Side-chain replacements in a minibinder against SAP18

The target was bovine SAP18, a histone deacetylase complex subunit. Its binding site comprised an exposed strand, a neighbouring helical surface and a loop.

Target sequence: AVESRVTQEEIKKEPEKPIDREKTCPLLLRVFTTNNGRHHRMDEFSRGNVPSSELQIYTWMDATLKELTSLVKEVYPEARKKGTHFNFAIVFTDLKRPGYRVKEIGSTMSGRKGTDDSMTLQSQKFQIGDYLDIAITPPNRAPPTSGRMRPY

Starting minibinder, 71 residues: SEELRRRLQRKAHRFLRRRLHMEVSLGEVFVDEIREADGNYFAYVRTKAGDRFLFLFQDGKFSALFRLEPQ

Co-folded model of the target and the binder:
Amino acid sequence: AVESRVTQEEIKKEPEKPIDREKTCPLLLRVFTTNNGRHHRMDEFSRGNVPSSELQIYTWMDATLKELTSLVKEVYPEARKKGTHFNFAIVFTDLKRPGYRVKEIGSTMSGRKGTDDSMTLQSQKFQIGDYLDIAITPPNRAPPTSGRMRPY
Amino acid sequence: SEELRRRLQRKAHRFLRRRLHMEVSLGEVFVDEIREADGNYFAYVRTKAGDRFLFLFQDGKFSALFRLEPQ
Repeated sequence: AVESRVTQEEIKKEPEKPIDREKTCPLLLRVFTTNNGRHHRMDEFSRGNVPSSELQIYTWMDATLKELTSLVKEVYPEARKKGTHFNFAIVFTDLKRPGYRVKEIGSTMSGRKGTDDSMTLQSQKFQIGDYLDIAITPPNRAPPTSGRMRPY
Repeated sequence: SEELRRRLQRKAHRFLRRRLHMEVSLGEVFVDEIREADGNYFAYVRTKAGDRFLFLFQDGKFSALFRLEPQ
């Protein structure tokens, strides 16, 4: 994971302002999806080159993971199947290092409420210019070969 | 319902004109389909010029827009 430095000044006890979507210009959110439960490799992102599965969403910084999941499910009907898992990650670059990095932020599931449903882009320090990568896992997908046994 | 369709048409037109700066009149914005799922309305919107969008509305409020690819 990579820490964002821009939010330290917001932590100085200023309350987070709610967004009035009627009065706020939306941002263009560039979203990339996979259907195999894995995020895109970071070398697929470079200047002038992105993965081919781009969705362009105009929304606001208070968009939640549930809201974004609803839109993705509308565009990709196969993802509506109950139990489909959506893993959200911010893809970003910084001035200290060349190349893009990924920060997983949360997940949702079709047909089930989850604790990350209300998580917002703003709460995860999404910045203009970042990408959102969503790793979609179909239901009933077996774990990888040496996964740990999960207690009940 | 016809009232919902007109409301979504007006909201879509306002967004396209004000936020995307498109030169479209209300009569040039068509709501071709409305799909309801999980308390959301998805409006498939087309302009006379052939632009296509998917609007998401929650509780009647605009929530997100997706630009659809050309045919």

On the target, the strand ran from L55 to T59 and was followed by W60, the helical surface included E67, S70, L71, K73, E74 and V75, and the loop spanned R21 to P26. The starting binder paired its fourth strand with the target strand, laid its sheet against the helical surface and reached the loop with its first helix. All structures and binding outcomes were computed, not measured. Each variant was made from the best design so far, called the reference, and compared with it.

1. Y44R+L65W+R67Y was predicted to be tolerated, without benefit. Binder W65 kept leucine's backbone pairing and packing with target Y58, and R44 hydrogen-bonded to the backbone of target E74 but lost tyrosine's packing. Y67 gave up a backbone bond to target Q56, perhaps offset by new polar contacts to the target loop. The starting design remained the reference.

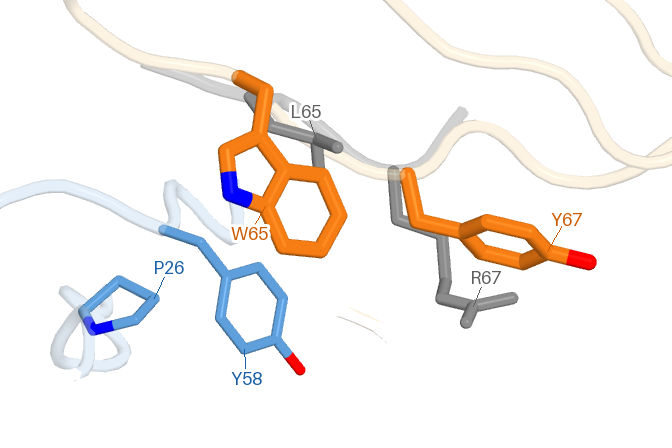
L65W and R67Y near target P26 and Y58, with old side chains gray, new ones orange and target residues blue. Each close-up shows one of several predicted models, with close polar atoms joined by dashes; some don't hold up in repeat predictions, and the text doesn't count them.

2. F42S was predicted to weaken binding. On the binder's second strand, phenylalanine had covered target S70, L71 and E74. The serine variant could not be placed reliably, suggesting that a small polar group cannot stand in for the ring.

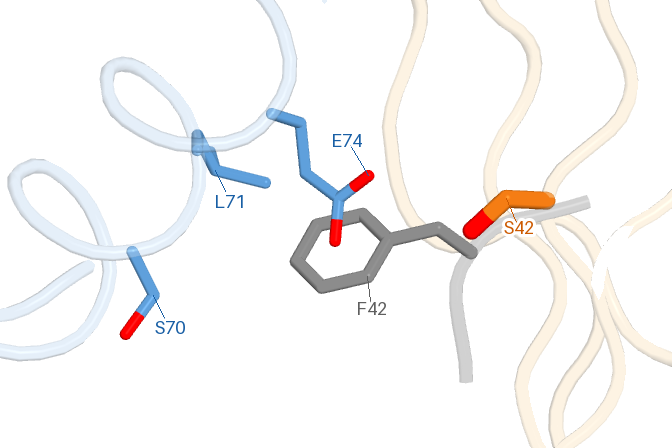
F42S with target S70, L71 and E74.

3. With R19W+D38E+F62I, computed binding went up sharply. In the binder's helix, W19 traded arginine's hydrogen bond to the target E22 backbone for packing along target K23, T24, C25 and P26. E38 preserved the salt bridge to target K73, while I62 only grazed target W60, where phenylalanine had packed. The broad indole plausibly suited the loop, although no replacement was isolated here. This variant became the reference.

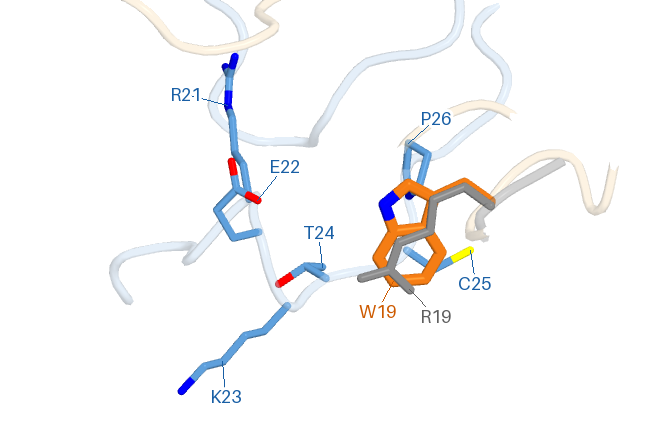
R19W beside target residues R21 to P26.

4. Q58S had a neutral predicted effect and was not retained. The glutamine, on the binder's third strand, had only brushed target E67, so little seemed lost when serine made no steady contact.

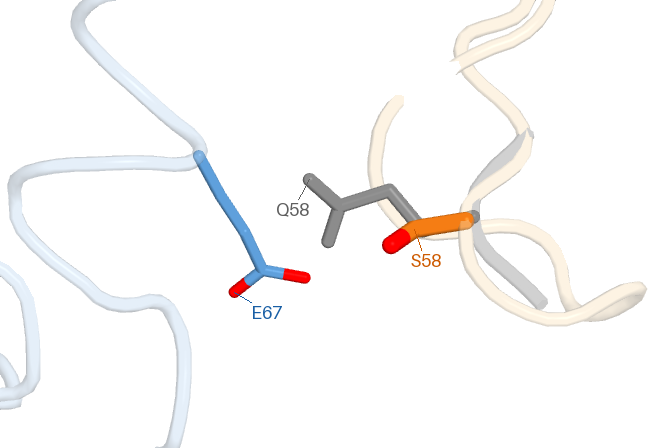
Q58S with target E67.

5. W19Y was predicted to be severely damaging. Tyrosine still lay against target T24, C25 and P26 and hydrogen-bonded to the E22 backbone, but packing on target K23 disappeared, as did binder R18's bond to E22. The smaller ring may have covered the loop less well, and W19 stayed.

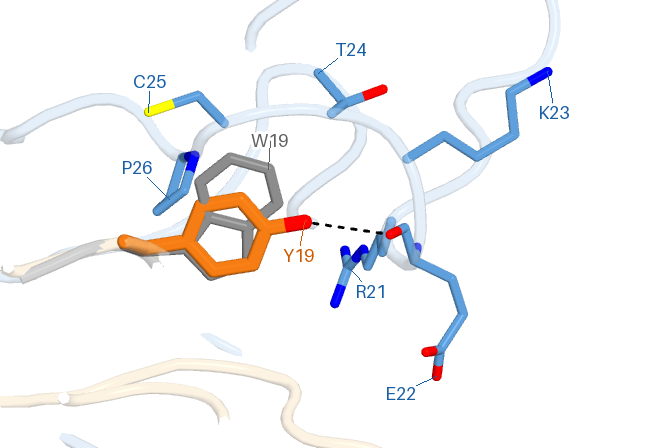
W19Y beside target residues R21 to P26.

6. Y44W+L56M+F66E was expected to enhance affinity greatly. On the binder's third strand, M56 packed against target E67 and L71, which leucine had hardly reached. E66 exchanged phenylalanine's hydrophobic contacts for a backbone bond to target Q56, and W44 lost tyrosine's hydrogen bond to target E74. Methionine's flexible reach or altered strand pairing could explain the gain. All three replacements entered the reference.

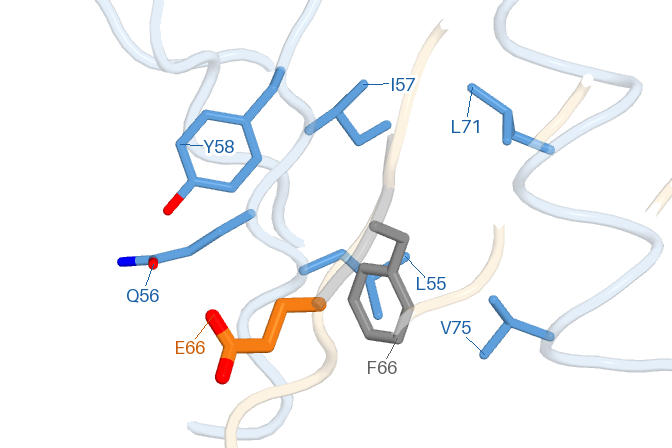
F66E with target L55, Q56, I57, Y58, L71 and V75.

7. P70M left computed binding essentially unchanged and was set aside. Neither residue at this binder loop position held a steady contact with the target.

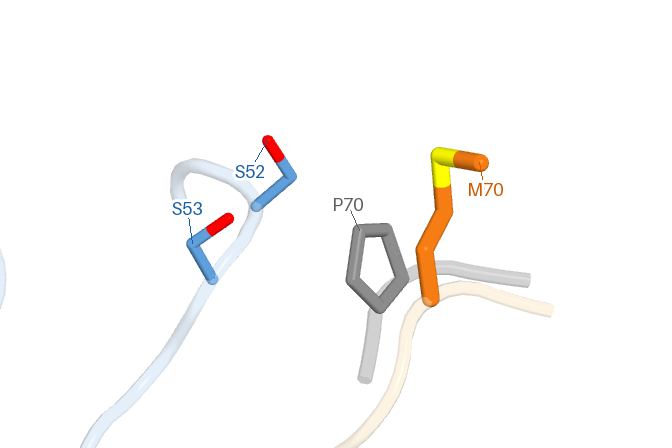
P70M with target S52 and S53.

8. For H21G+A64L+E66Y, the predicted effect was strongly negative. Binder A64 had paired its backbone with target Y58, whereas L64 made no lasting contact. Y66 left target Q56 for Y58 and W60 as the binder adopted a different pose. Bulkier side chains may have disturbed the strand pairing, though glycine at the noncontacting position 21 could also have loosened the binder.

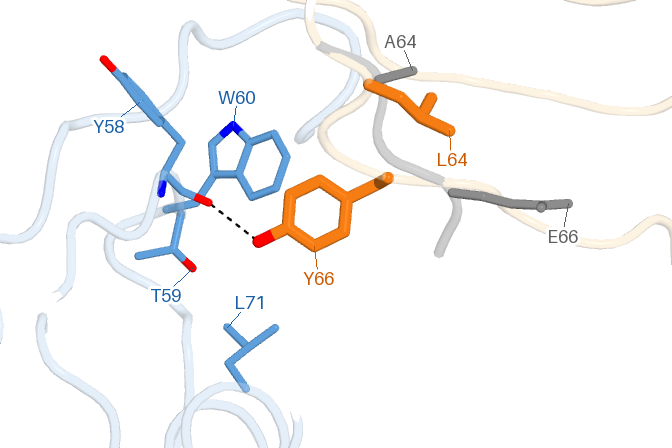
E66Y and A64L with target Y58, T59, W60 and L71, the reference overlaid on the variant's pose.

9. W19Y+M22L+A64M was predicted to be tolerated, and the reference stood. Binder Y19 again covered less of the target loop than tryptophan, and position 22 stayed out of contact. M64 lost alanine's pairing with target Y58 but packed among target I57, T59, E67, L68 and L71. That burial may have offset the tyrosine penalty seen in variant 5, although the reference had also changed since then.

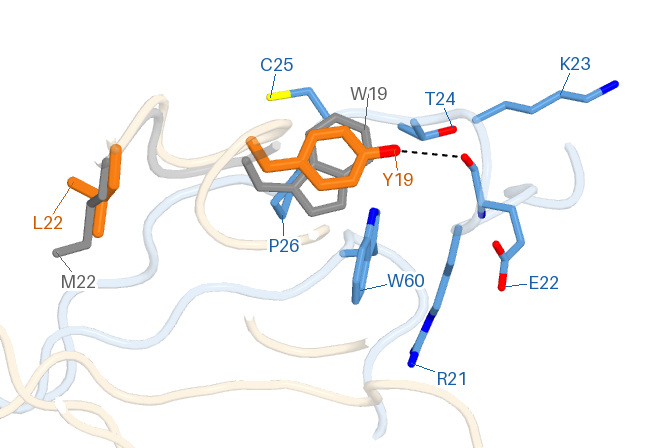
W19Y and M22L with target R21 to P26 and W60.

10. R14A+E66Y+P70N was expected to reduce affinity. A14 removed a salt bridge from the binder's helix to target E22, and Y66 packed on target L55 and V75 instead of pairing with Q56. Either lost polar contact could have mattered, while binder position 70 remained uninvolved.

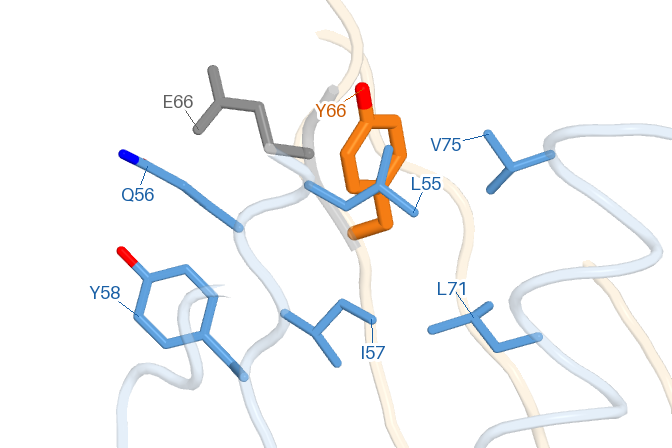
E66Y with target L55, Q56, I57, Y58, L71 and V75.

11. K61N made no appreciable difference to predicted binding and was not kept. Binder K61 had rested against the similarly charged target R21, whereas asparagine just touched target E22. Any relief of repulsion may have been balanced by lost contacts, including binder A64's pairing with target Y58.

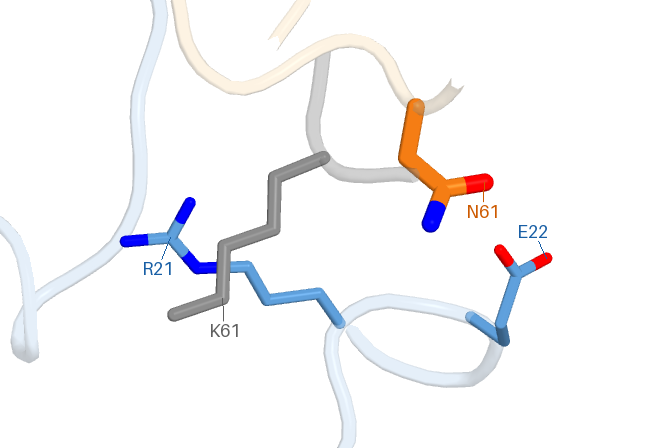
K61N with target R21 and E22.

12. With M56F+K61E+P70R, computed binding went down steeply. No dependable pose emerged, so the new contacts offered no explanation. Because binder positions 61 and 70 had accepted other replacements, one suspect was the rigid ring at 56, where methionine had fitted against target E67 and L71.

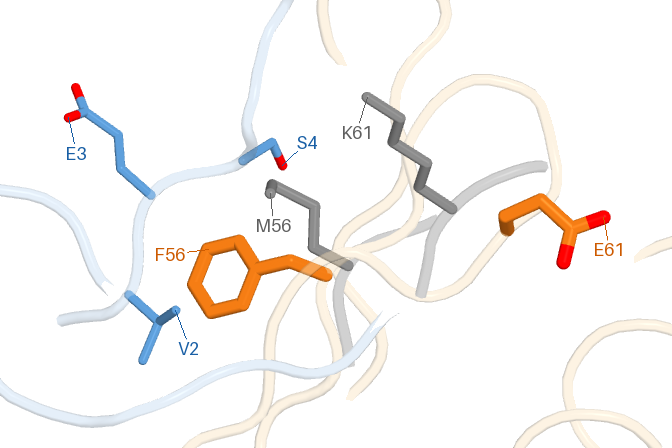
M56F and K61E with target V2, E3 and S4, the reference overlaid on the variant's pose.

13. W19F+A49S+S63V was predicted to be tolerated but did not displace the reference. Binder F19 held target T24, C25 and P26 while losing E22 and W60, and position 49 made no steady contact. V63 formed backbone bonds to target R21 and T59 in place of serine's glancing contacts, possibly compensating for the smaller ring.

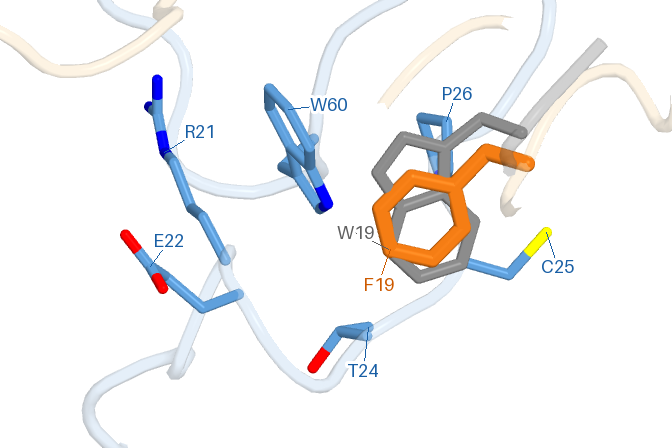
W19F with target R21, E22, T24, C25, P26 and W60.

14. R18K+E38D+I62Y was predicted to weaken binding. Binder K18 kept a hydrogen bond to the target E22 backbone but lost the salt bridge. The shorter D38 still reached target K73, but no longer K66 or S70. These losses may have outweighed Y62's packing on target W60 and backbone bond to target R21.

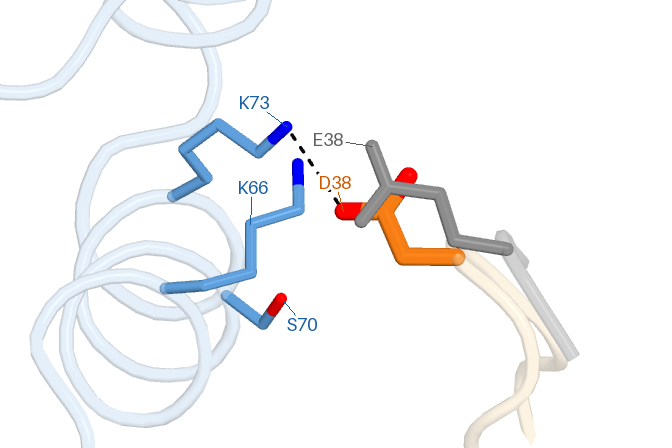
E38D with target K66, S70 and K73.

15. K61Y left predicted binding about level and was not adopted. Tyrosine packed on target E22 instead of R21. As in variant 11, removing the neighbouring like charge brought no evident advantage.

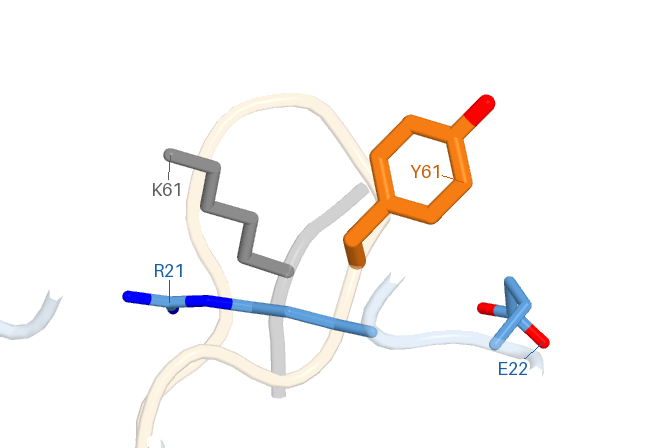
K61Y with target R21 and E22.

16. L65V was predicted to strengthen binding. Binder L65 had packed among target L55, I57, L71 and V75, whereas V65 paired its backbone with target Y58. Binder F15, W19 and F42 gained contacts with target P26, K23 and L71, respectively, although R18's salt bridge to target E22 was among the losses. Valine's preference for strand conformations may have improved the pairing. The replacement was carried forward.

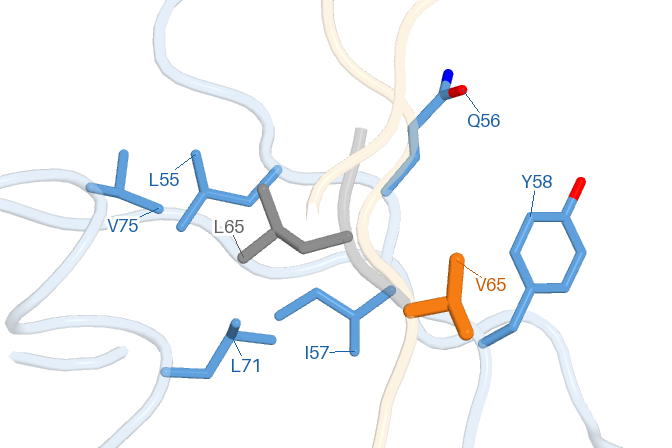
L65V with target L55, Q56, I57, Y58, L71 and V75.

17. F15I+R35Q+F42K had a strongly negative predicted effect. It removed the binder's F15 ring from target P26, Y58 and W60, the R35 charge from beside target E74, and the F42 ring from the target's helical surface. The variant could not be positioned with confidence. Losing F42 probably contributed, given variant 2, but the three effects were not separable.

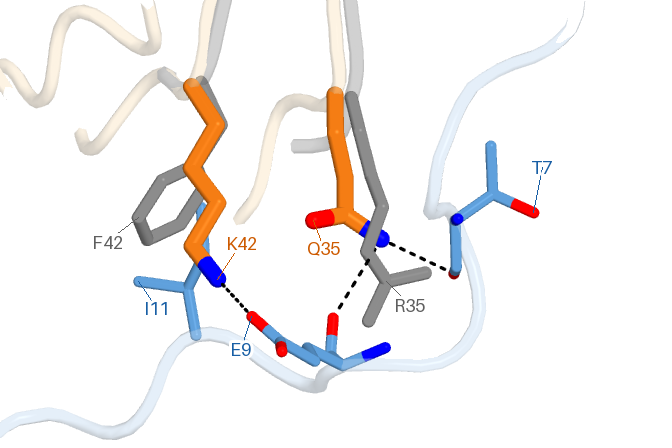
R35Q and F42K with target T7, E9 and I11, the reference overlaid on the variant's pose.

The best design was variant 16, carrying R19W+D38E+Y44W+L56M+F62I+L65V+F66E. Its interface was modelled confidently, and its predicted binding was far better than that of the start.

Final sequence: SEELRRRLQRKAHRFLRRWLHMEVSLGEVFVDEIREAEGNYFAWVRTKAGDRFLFMFQDGKISAVERLEPQ

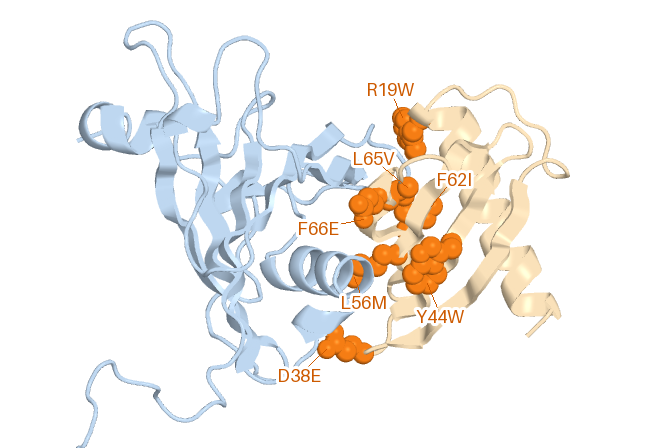
The final complex, with the target pale blue, the binder pale orange and side chains that differ from the start as orange spheres.

The predictions favored a binder that engaged all three parts of the site. At the target loop, they preferred tryptophan at binder position 19, accompanied by F15 and R18. Smaller rings at 19 were tolerated only alongside other replacements. Against the helical surface, they favored an aromatic ring at binder position 42 and, on evidence from combined replacements, flexible methionine at 56 and glutamate at 38 reaching target S70 and K73. Along the target strand, they favored backbone pairing with Y58 and Q56, with valine at binder position 65.

The clearest changes to avoid were a small polar residue at binder position 42 and tyrosine alone at 19. Tyrosine at 66, phenylalanine at 56 and lysine at 42 were also suspect, though each was tried only in combination. Single replacements at binder positions 58, 61 and 70 offered no predicted gain.